Target, the FilR1 middle domain-containing protein (a methanogenesis regulatory protein) from Methanobrevibacter: MSSNFDNIDNQERFWEDHAIKSIPTRFLKGISSFSGVSSVKSSITEFAKPINVYLENIKKSTDICMILPVFSKIFMDSIYEALIDHEGHLDLLTTKTIYDLIVKSDSENYFKALVRDKKIDYYIVEDISNIFFTVSDIFASIFLFYDDSVFDNSEMLLVDGESGIEDAYRFYNSYKKYILK

Starting binder, a 63-residue minibinder: MRNLDPVGLSFLDPKGRYYRVYFKVDGKVVGFVRVDAKTRKVLEVSADYPEDIDTMLETVKKL

Backbone model:
């Protein structure tokens, strides 16, 4: 009960403190209804806690769906490791700019090989919402940007309960249908 | 002796105005440096361990 109350208050603050104009209102409402959402925040002694919690979860994942409006080699390398180790799959929504960075950074040809082997299906859209959204078989997560387009790696919404993960997959599939039309 | 491993690629905003270099020790992220893409000036440094900051900044200068 108290964790749900804290999550609701933290989630409202989370939306108010970040740039959300690029996210259609109905999708914001969809996320707010996820079961079991918690917030992972940086602290003075654990600055990188949200990033490390994210990477730990992604490395254990098998089936991953992702809305990717940013590029980071650290995220991509963890995804490649997970897909290879678990014979998993990535469904990826991103932009041309980010796709080009992924390909440019792929000096060991992991992305290329995983696409060839049908372990990655990617979709390039012209405009994507500024929401870094991930859902896998074991978790879902959300990172946002500040108004000046600075990626906020100091706070992440986390879902690790079975019901909330199902909510997150439904969200992803609904968003994918919306953005690809 | 801390073996700081830079992950040499950056987060960019959509307009390419900045990038980040993350640093790992034993597979765990322990900090980052955010850099203005045009001027190369350091915009932000964050580290779990203050003693890593000088090494992180020196490493970023060489990238």
């Amino acid at each position: 009960m108290s964790s749900n109350f804290d999550n609701i208050d933290n989630q409202e603050r989370f939306w108010e403190d970040h740039a959300i104009k690029s996210i259609p209102t109905r999708f914001l409402k969809g996320i707010s209804s996820f079961s079991g959402v918690s917030s992972v925040k940086s602290s003075i002694t654990e600055f990188a806690k949200p990033i490390n919690v994210y990477l730990e979860n992604i490395k254990k994942s098998t089936d991953i769906c992702m809305i990717l409006p940013v590029f980071s080699k650290i995220f991509m390398d963890s995804i490649y490791e997970a897909l290879i180790d678990h014979e998993g799959h990535l469904d990826l929504l991103t932009t041309k700019t980010i796709y080009d960075l992924i390909v440019k950074s792929d000096s060991e040809n992991y992305f290329k090989a995983l696409v060839r082997d049908k372990k990655i299906d990617y979709y390039i859209v012209e405009d994507i919402s500024n929401i870094f959204f991930t859902v896998s078989d074991i978790f879902a997560s959300i990172f946002l940007f500040y108004d000046d387009s600075v990626f906020d790696n100091s706070e992440m919404l986390l879902v690790d309960g079975e019901s909330g993960i199902e909510d997150a997959y439904r969200f992803y599939n609904s968003y994918k249908k919306y953005i690809l039309k | 002796m801390r073996n700081l491993d830079p992950v040499g690629l950056s987060f960019l905003d959509p307009k390419g105005r900045y990038y980040r270099v993350y640093f790992k020790v034993d597979g765990k992220v322990v900090g980052f440096v955010r850099v203005d893409a045009k001027t190369r000036k350091v915009l932000e440094v964050s580290a779990d361990y203050p003693e890593d900051i000088d090494t992180m900044l020196e490493t970023v200068k060489k990238l």

Structures and binding changes alike come from a computational model that predicts interfaces and scores them; nothing here was measured.

## L12I

The calculation saw no real difference between L12I and the starting design, so Leu12 stayed in the template. This residue lies on the binder's second strand, where it made only light contact with the target's Val70 and Phe71. In the mutant, Ile12 packed against Phe71 and Leu101, and its backbone hydrogen-bonded with that of Phe71. The added contacts brought no predicted gain, perhaps because the two side chains are so alike in size and greasiness.

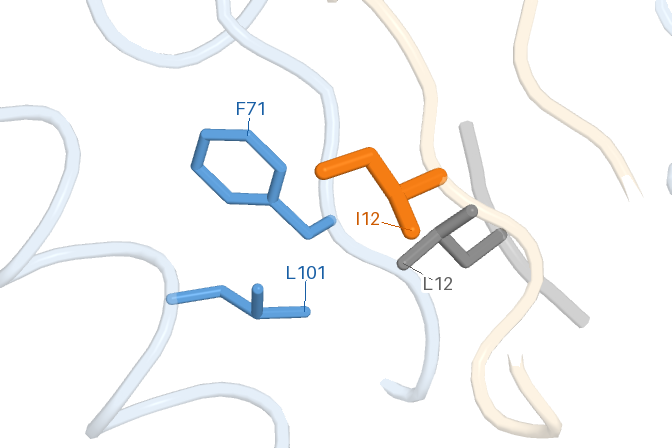
L12I in close-up, with the old side chain in gray, the new one in orange and the target's Phe71 and Leu101 in blue. The close-ups each come from a single predicted structure, whose polar contacts are dashed; the text counts only contacts that most of the models share.

## F32M

The change F32M was predicted to boost binding, and Met32 entered the template. Position 32, on the fourth strand, faced the target's Phe47 before and after the change. The differences lay around it: the binder's Tyr22 now packed on Ile51, Val29 on Phe47 and Asp48 on Thr45. A plausible reason is that methionine, flexible and without a ring, still covers Phe47 while letting its neighbors settle closer.

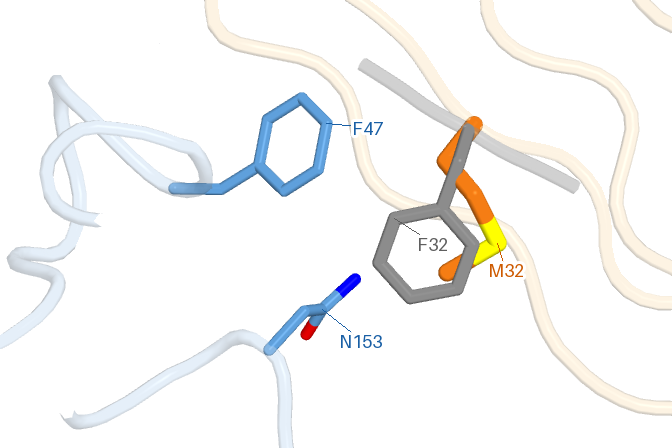
F32M in close-up, with the target's Phe47 and Asn153.

## Y22R and V29L

Together, Y22R and V29L were strongly disfavored by the calculation, and the template was kept. Tyr22, on the third strand, had packed on the target's Ile51 and Ile74 and hydrogen-bonded to Asn153. Val29, on the fourth, had packed on Phe47 and Ala48, while its backbone hydrogen-bonded to Asn52. The model could not place the mutant with confidence, so its new contacts cannot be read. Arg22 would bring a charge to a spot where an aromatic ring had met two isoleucines, which may have contributed, but the pair was not separated.

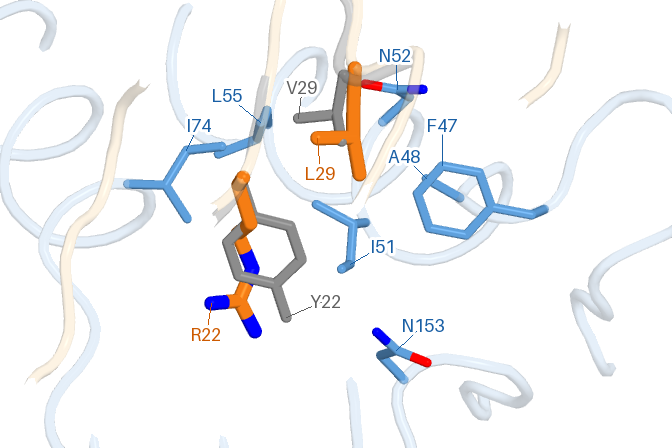
Y22R and V29L laid onto the earlier design's pose, with the target's Phe47, Ala48, Ile51, Asn52, Leu55, Ile74 and Asn153.

## F11L and K28R

The mutant carrying F11L and K28R ranked higher than the template, and both changes were carried forward. On the second strand, Phe11 had packed on the target's Val70 and Phe151; Leu11 packed on Leu101 instead, and its backbone hydrogen-bonded with that of Phe71. On the fourth strand, Lys28 had only brushed Glu46 and Asn52, whereas Arg28 packed on Asn52 and formed a salt bridge with Glu56. Elsewhere, Arg20 gained a hydrogen bond to Asn153, while Tyr18 lost its bond to the backbone of Phe151. The new pairing of opposite charges probably helped, though the share owed to each change is unknown.

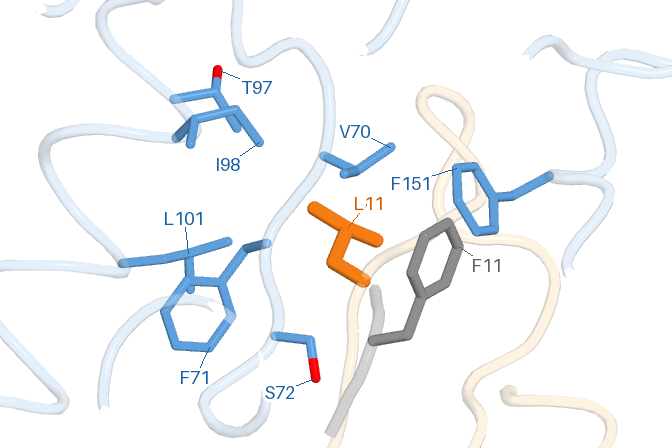
F11L in close-up, with the target's Val70, Phe71, Ser72, Thr97, Ile98, Leu101 and Phe151.

## V30I and D48N

With V30I and D48N in place, the binder underperformed the template in silico, and neither change was kept. Residue 30, on the fourth strand, touched the target's Phe47 only lightly as either valine or isoleucine. In its loop, Asp48 had packed on Thr45 and Glu46, with its side chain hydrogen-bonded to the backbone of Phe47. Asn48 kept that bond and the contact with Thr45 but lost the packing on Glu46. Leu12 also lost its backbone bond with Phe151, and Pro14 its packing on Ser149. These losses fit the lower rank without showing which change caused it.

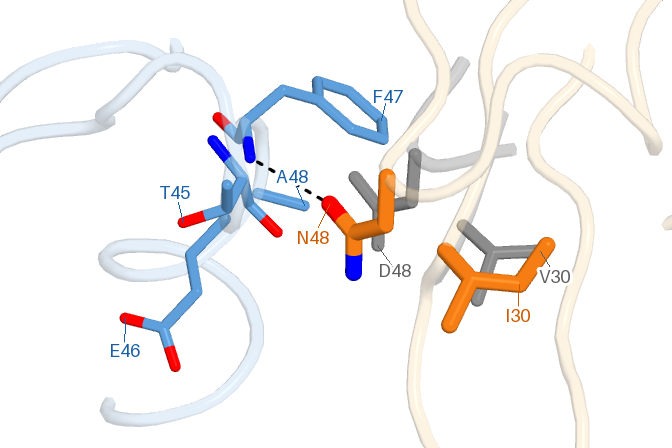
V30I and D48N in close-up, with the target's Thr45, Glu46, Phe47 and Ala48.

## Y18W, Y22N and V29Y

The triple mutant Y18W, Y22N and V29Y fell far below the template, which stood unchanged. Tyr18, on the third strand, had packed on the target's Val150. Tyr22 had joined Ile51, Ile74 and Asn153, and Val29 had sat against Phe47 and Ala48. No reliable placement emerged for the mutant. Asparagine is smaller and more polar than tyrosine, so it may have been a poor cover for the two isoleucines; even so, the blame cannot be divided among three changes.

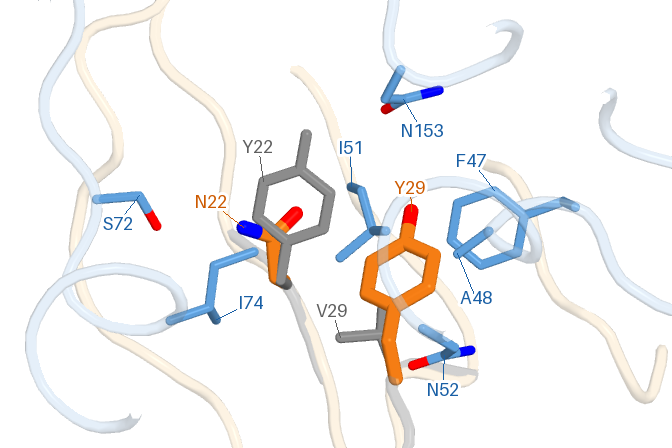
Y22N and V29Y laid onto the earlier design's pose, with the target's Phe47, Ala48, Ile51, Asn52, Ser72, Ile74 and Asn153.

## S10P

S10P, a single change, was predicted to diminish binding severely, and Ser10 remained. On the second strand, Ser10 had packed on the target's Ser72 and hydrogen-bonded to it. Pro10 only grazed Phe71. Next door, Leu11 gained packing on Ser72 but lost its backbone bond with Phe71 and its contact with Leu101, and Val7 came away from Lys73. Proline has no hydroxyl to replace serine's, which probably accounts for part of the loss.

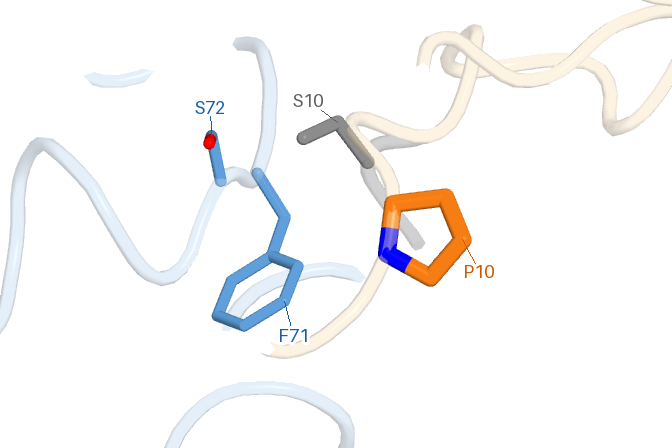
S10P in close-up, with the target's Phe71 and Ser72.

## L9A and D48E

The pair L9A and D48E was disfavored by the calculation, leaving the template as it was. Residue 9, in a loop, made slight contact with the target's Phe71 as either leucine or alanine. At position 48 the shift was clearer: Glu48 packed on Phe47 but gave up the hydrogen bond to its backbone that Asp48 had made. The salt bridge from Arg28 to Glu56 and the backbone bond from Leu12 to Phe151 also disappeared. Glutamate keeps the charge but is longer, which may have spoiled the fit in the loop.

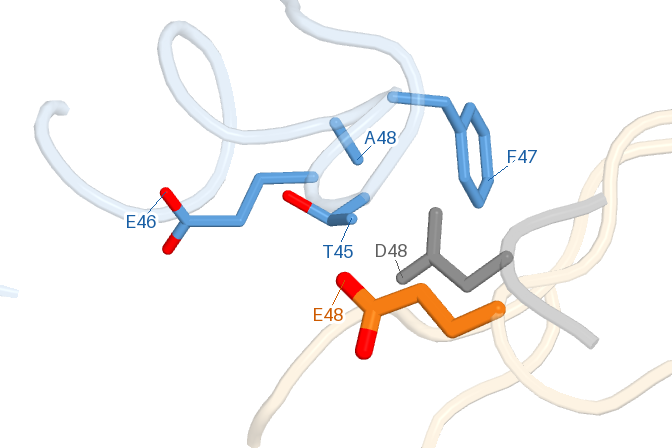
D48E in close-up, with the target's Thr45, Glu46, Phe47 and Ala48.

## L12F and V30I

L12F combined with V30I ranked lower than the template, so Leu12 and Val30 were retained. Leu12 had packed on the target's Val70 and Phe151 and shared a backbone hydrogen bond with Phe151; Phe12 packed on Leu101 instead. Ile30 again made only faint contact with Phe47. Ser10 lost its bond to Ser72, and Pro14 its packing on Ser149. The bulk of the ring may have pushed this strand out of place, although V30I cannot be excluded as a contributor.

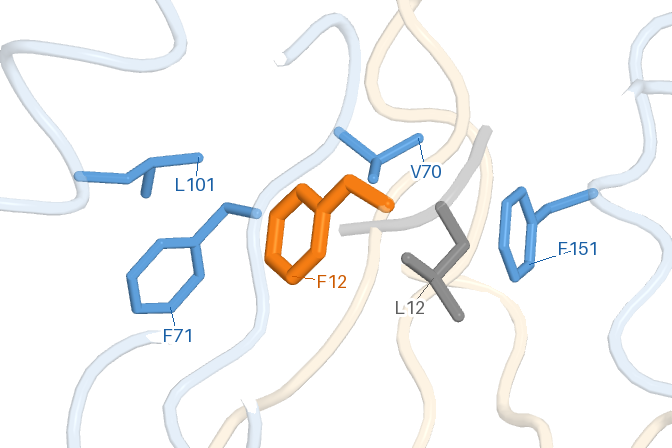
L12F in close-up, with the target's Val70, Phe71, Leu101 and Phe151.

## K15D and K24F

The mutant with K15D and K24F outperformed the template in silico, and both changes were adopted. Lys15, in a loop, had made no steady contact, and Asp15 only skimmed the target's Asp148 and Ser149. On the third strand, Lys24 had packed on Ile74; Phe24 covered both Ile74 and Leu55. Leu9 now packed on Phe71 and Leu11 on Val70, while Ser10 exchanged its bond to Ser72 for a backbone bond with Lys73. An aromatic ring suits two greasy neighbors better than a charged chain does, a likely source of the gain, though K15D was never tested apart.

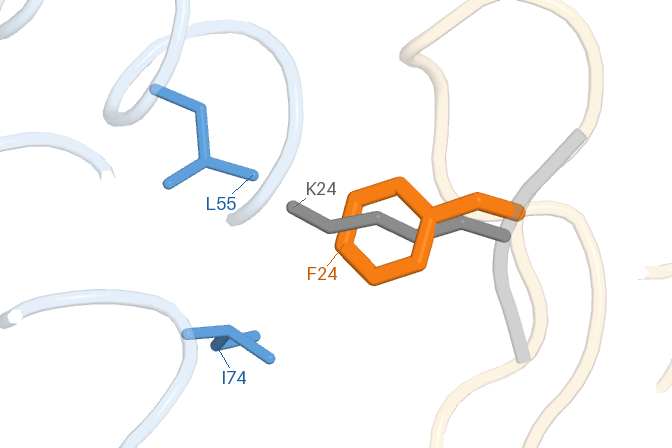
K24F in close-up, with the target's Leu55 and Ile74.

## G31I

G31I was strongly disfavored by the calculation, and the template kept Gly31. This fourth-strand glycine had touched the target's Phe47 only lightly. With isoleucine there, the model found no dependable placement. Glycine has no side chain, so the likeliest explanation is that there was no room for one.

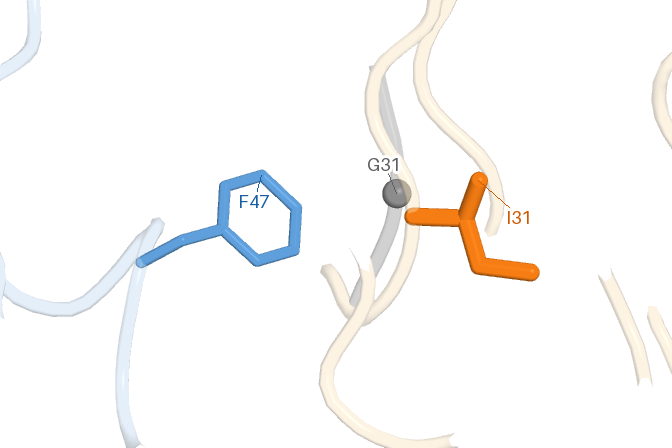
G31I in close-up, with the target's Phe47.

## G31Q

G31Q was also predicted to weaken binding greatly, and Gly31 stayed. Once more the mutant could not be positioned with confidence beside the target's Phe47. Glutamine is polar where isoleucine is greasy, so bulk, which the two share, is a likelier culprit than polarity.

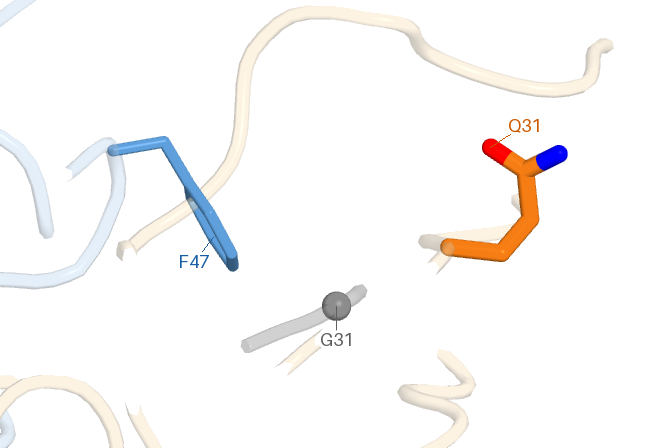
G31Q laid onto the earlier design's pose, with the target's Phe47.

## L12F and Y18W

When L12F was paired with Y18W, the mutant ranked much lower, and neither change was taken up. Leu12 had packed on the target's Phe71 and shared a backbone hydrogen bond with it; Phe12 made only light contact with Val70 and Phe71. Trp18 still packed on Val150, as Tyr18 had. Arg17 gained a bond to the backbone of Asp148, but Leu9 lost Phe71, Pro14 lost Phe145 and Ser10 lost its backbone bond with Lys73. Both new side chains are larger, and the added bulk may have disturbed the packing.

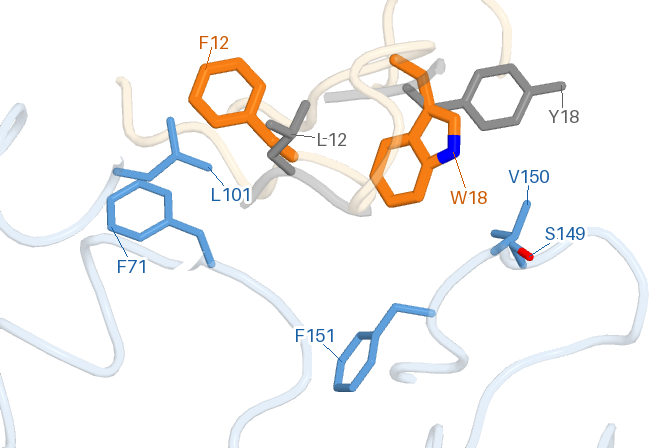
L12F and Y18W in close-up, with the target's Phe71, Leu101, Ser149, Val150 and Phe151.

## L9I

L9I left predicted binding essentially level, and Leu9 was kept. Leu9 had packed on the target's Phe71, while Ile9 lightly touched Lys73 instead. The contacts alone would suggest a loss, so they do not explain the tie.

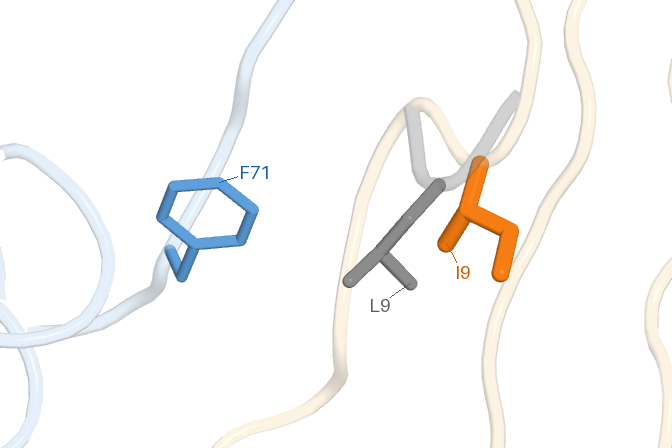
L9I in close-up, with the target's Phe71.

## R28K and D48Q

R28K and D48Q together were predicted to diminish binding by a wide margin, and the template held. Arg28 had formed salt bridges with the target's Glu46 and Glu56 and packed on Asn52; Lys28 kept only the bridge to Glu56. Gln48 packed on Phe47 but hydrogen-bonded to the backbone of Thr45 rather than that of Phe47. Losing a charge pairing with Glu46 probably hurt, but the role of D48Q remains open.

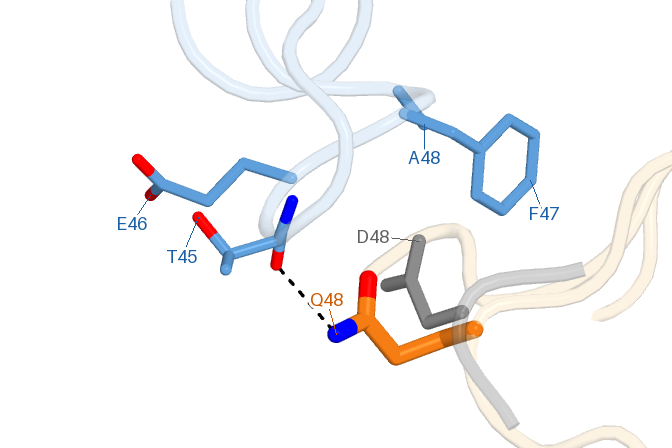
D48Q in close-up, with the target's Thr45, Glu46, Phe47 and Ala48.

## L9Y and V29D

The mutant bearing L9Y and V29D ranked far lower, and both original residues stayed. Leu9 had packed on the target's Phe71, and Val29 on Phe47 and Ala48. The model gave no trustworthy arrangement for the replacements. Asp29 would set a charge against nonpolar side chains, a probable penalty, but Tyr9 may have mattered too.

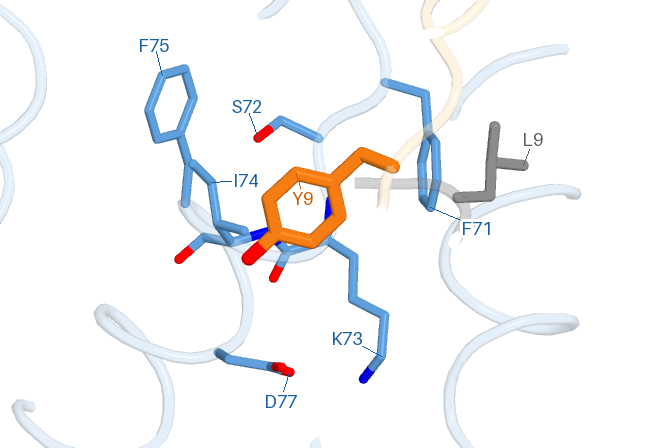
L9Y laid onto the earlier design's pose, with the target's Phe71, Ser72, Lys73, Ile74, Phe75 and Asp77.

## D5I, P6A and D13A

The triple mutant D5I, P6A and D13A was favored by the calculation, and all three changes joined the template. Residues 5 and 6, on the first strand, had no steady contact with the target before or after. In its loop, Asp13 had lightly touched Val70, Ser149, Val150 and Phe151; Ala13 touched only Ser149. Tyr18 gained hydrogen bonds to the backbones of Ser149 and Phe151, and Tyr22 packed on Ile51, while Pro14 lost Ser149. Removing a charge beside mostly nonpolar residues may have helped, but the three changes were not separated.

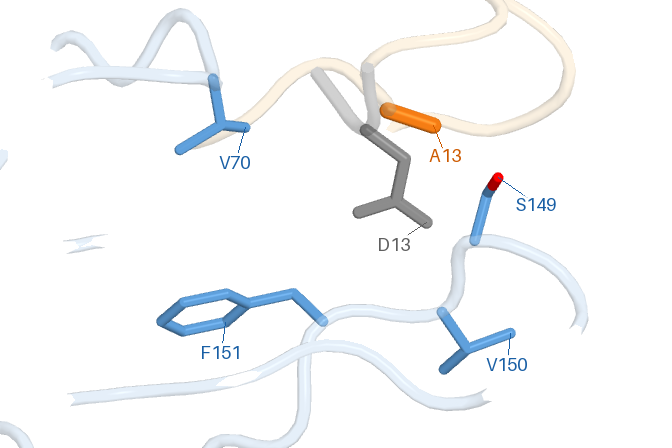
D13A in close-up, with the target's Val70, Ser149, Val150 and Phe151.

## The best design

This last template was the best design overall, predicted to bind far better than the starting one. It carries D5I, P6A, F11L, D13A, K15D, K24F, K28R and F32M.

Best design: MRNLIAVGLSLLAPDGRYYRVYFFVDGRVVGMVRVDAKTRKVLEVSADYPEDIDTMLETVKKL

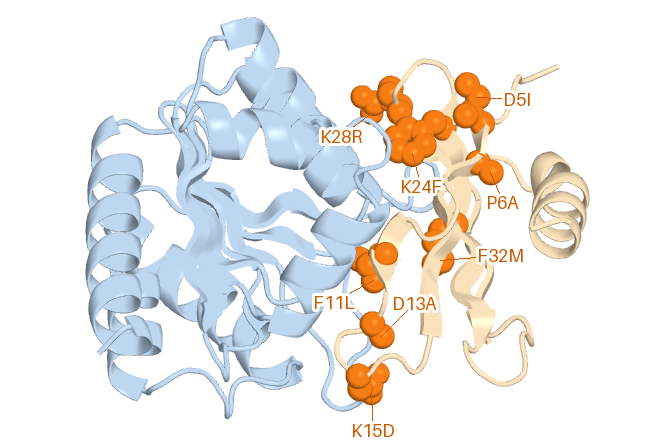
The whole complex, with the target in pale blue, the binder in pale orange and the side chains that differ from the start as orange spheres.

## What this target wants from a binder

The predictions favor a greasy surface edged with a few well-placed polar groups. Tyr22 and Phe24 cover the target's Ile51, Leu55 and Ile74, and Tyr22 also reaches Asn153. Arginine and asparagine at position 22 appeared only in mutants that failed badly, always with other changes.

Around the target's Val70, Phe71 and Leu101, medium-sized aliphatic side chains look best. Leucine and isoleucine tied at positions 9 and 12, while phenylalanine at 12 lost ground in both its pairings. Leu11 arrived in a winning pair. Ser10 should not become proline.

Near Phe47, Met32 was preferred to phenylalanine, and Gly31 should stay bare. Val29 is best left alone: leucine, tyrosine and aspartate all appeared in heavily losing mutants, though never by themselves.

Charge matters at the edge. Arg28 answers Glu46 and Glu56, and Asp48 holds the backbone of Phe47. Asparagine, glutamate and glutamine at position 48 all came with lower ranks, but each had a partner change. Tyr18 and Arg20 bond to the backbone around Phe151, and tryptophan at 18 appeared only in losing combinations.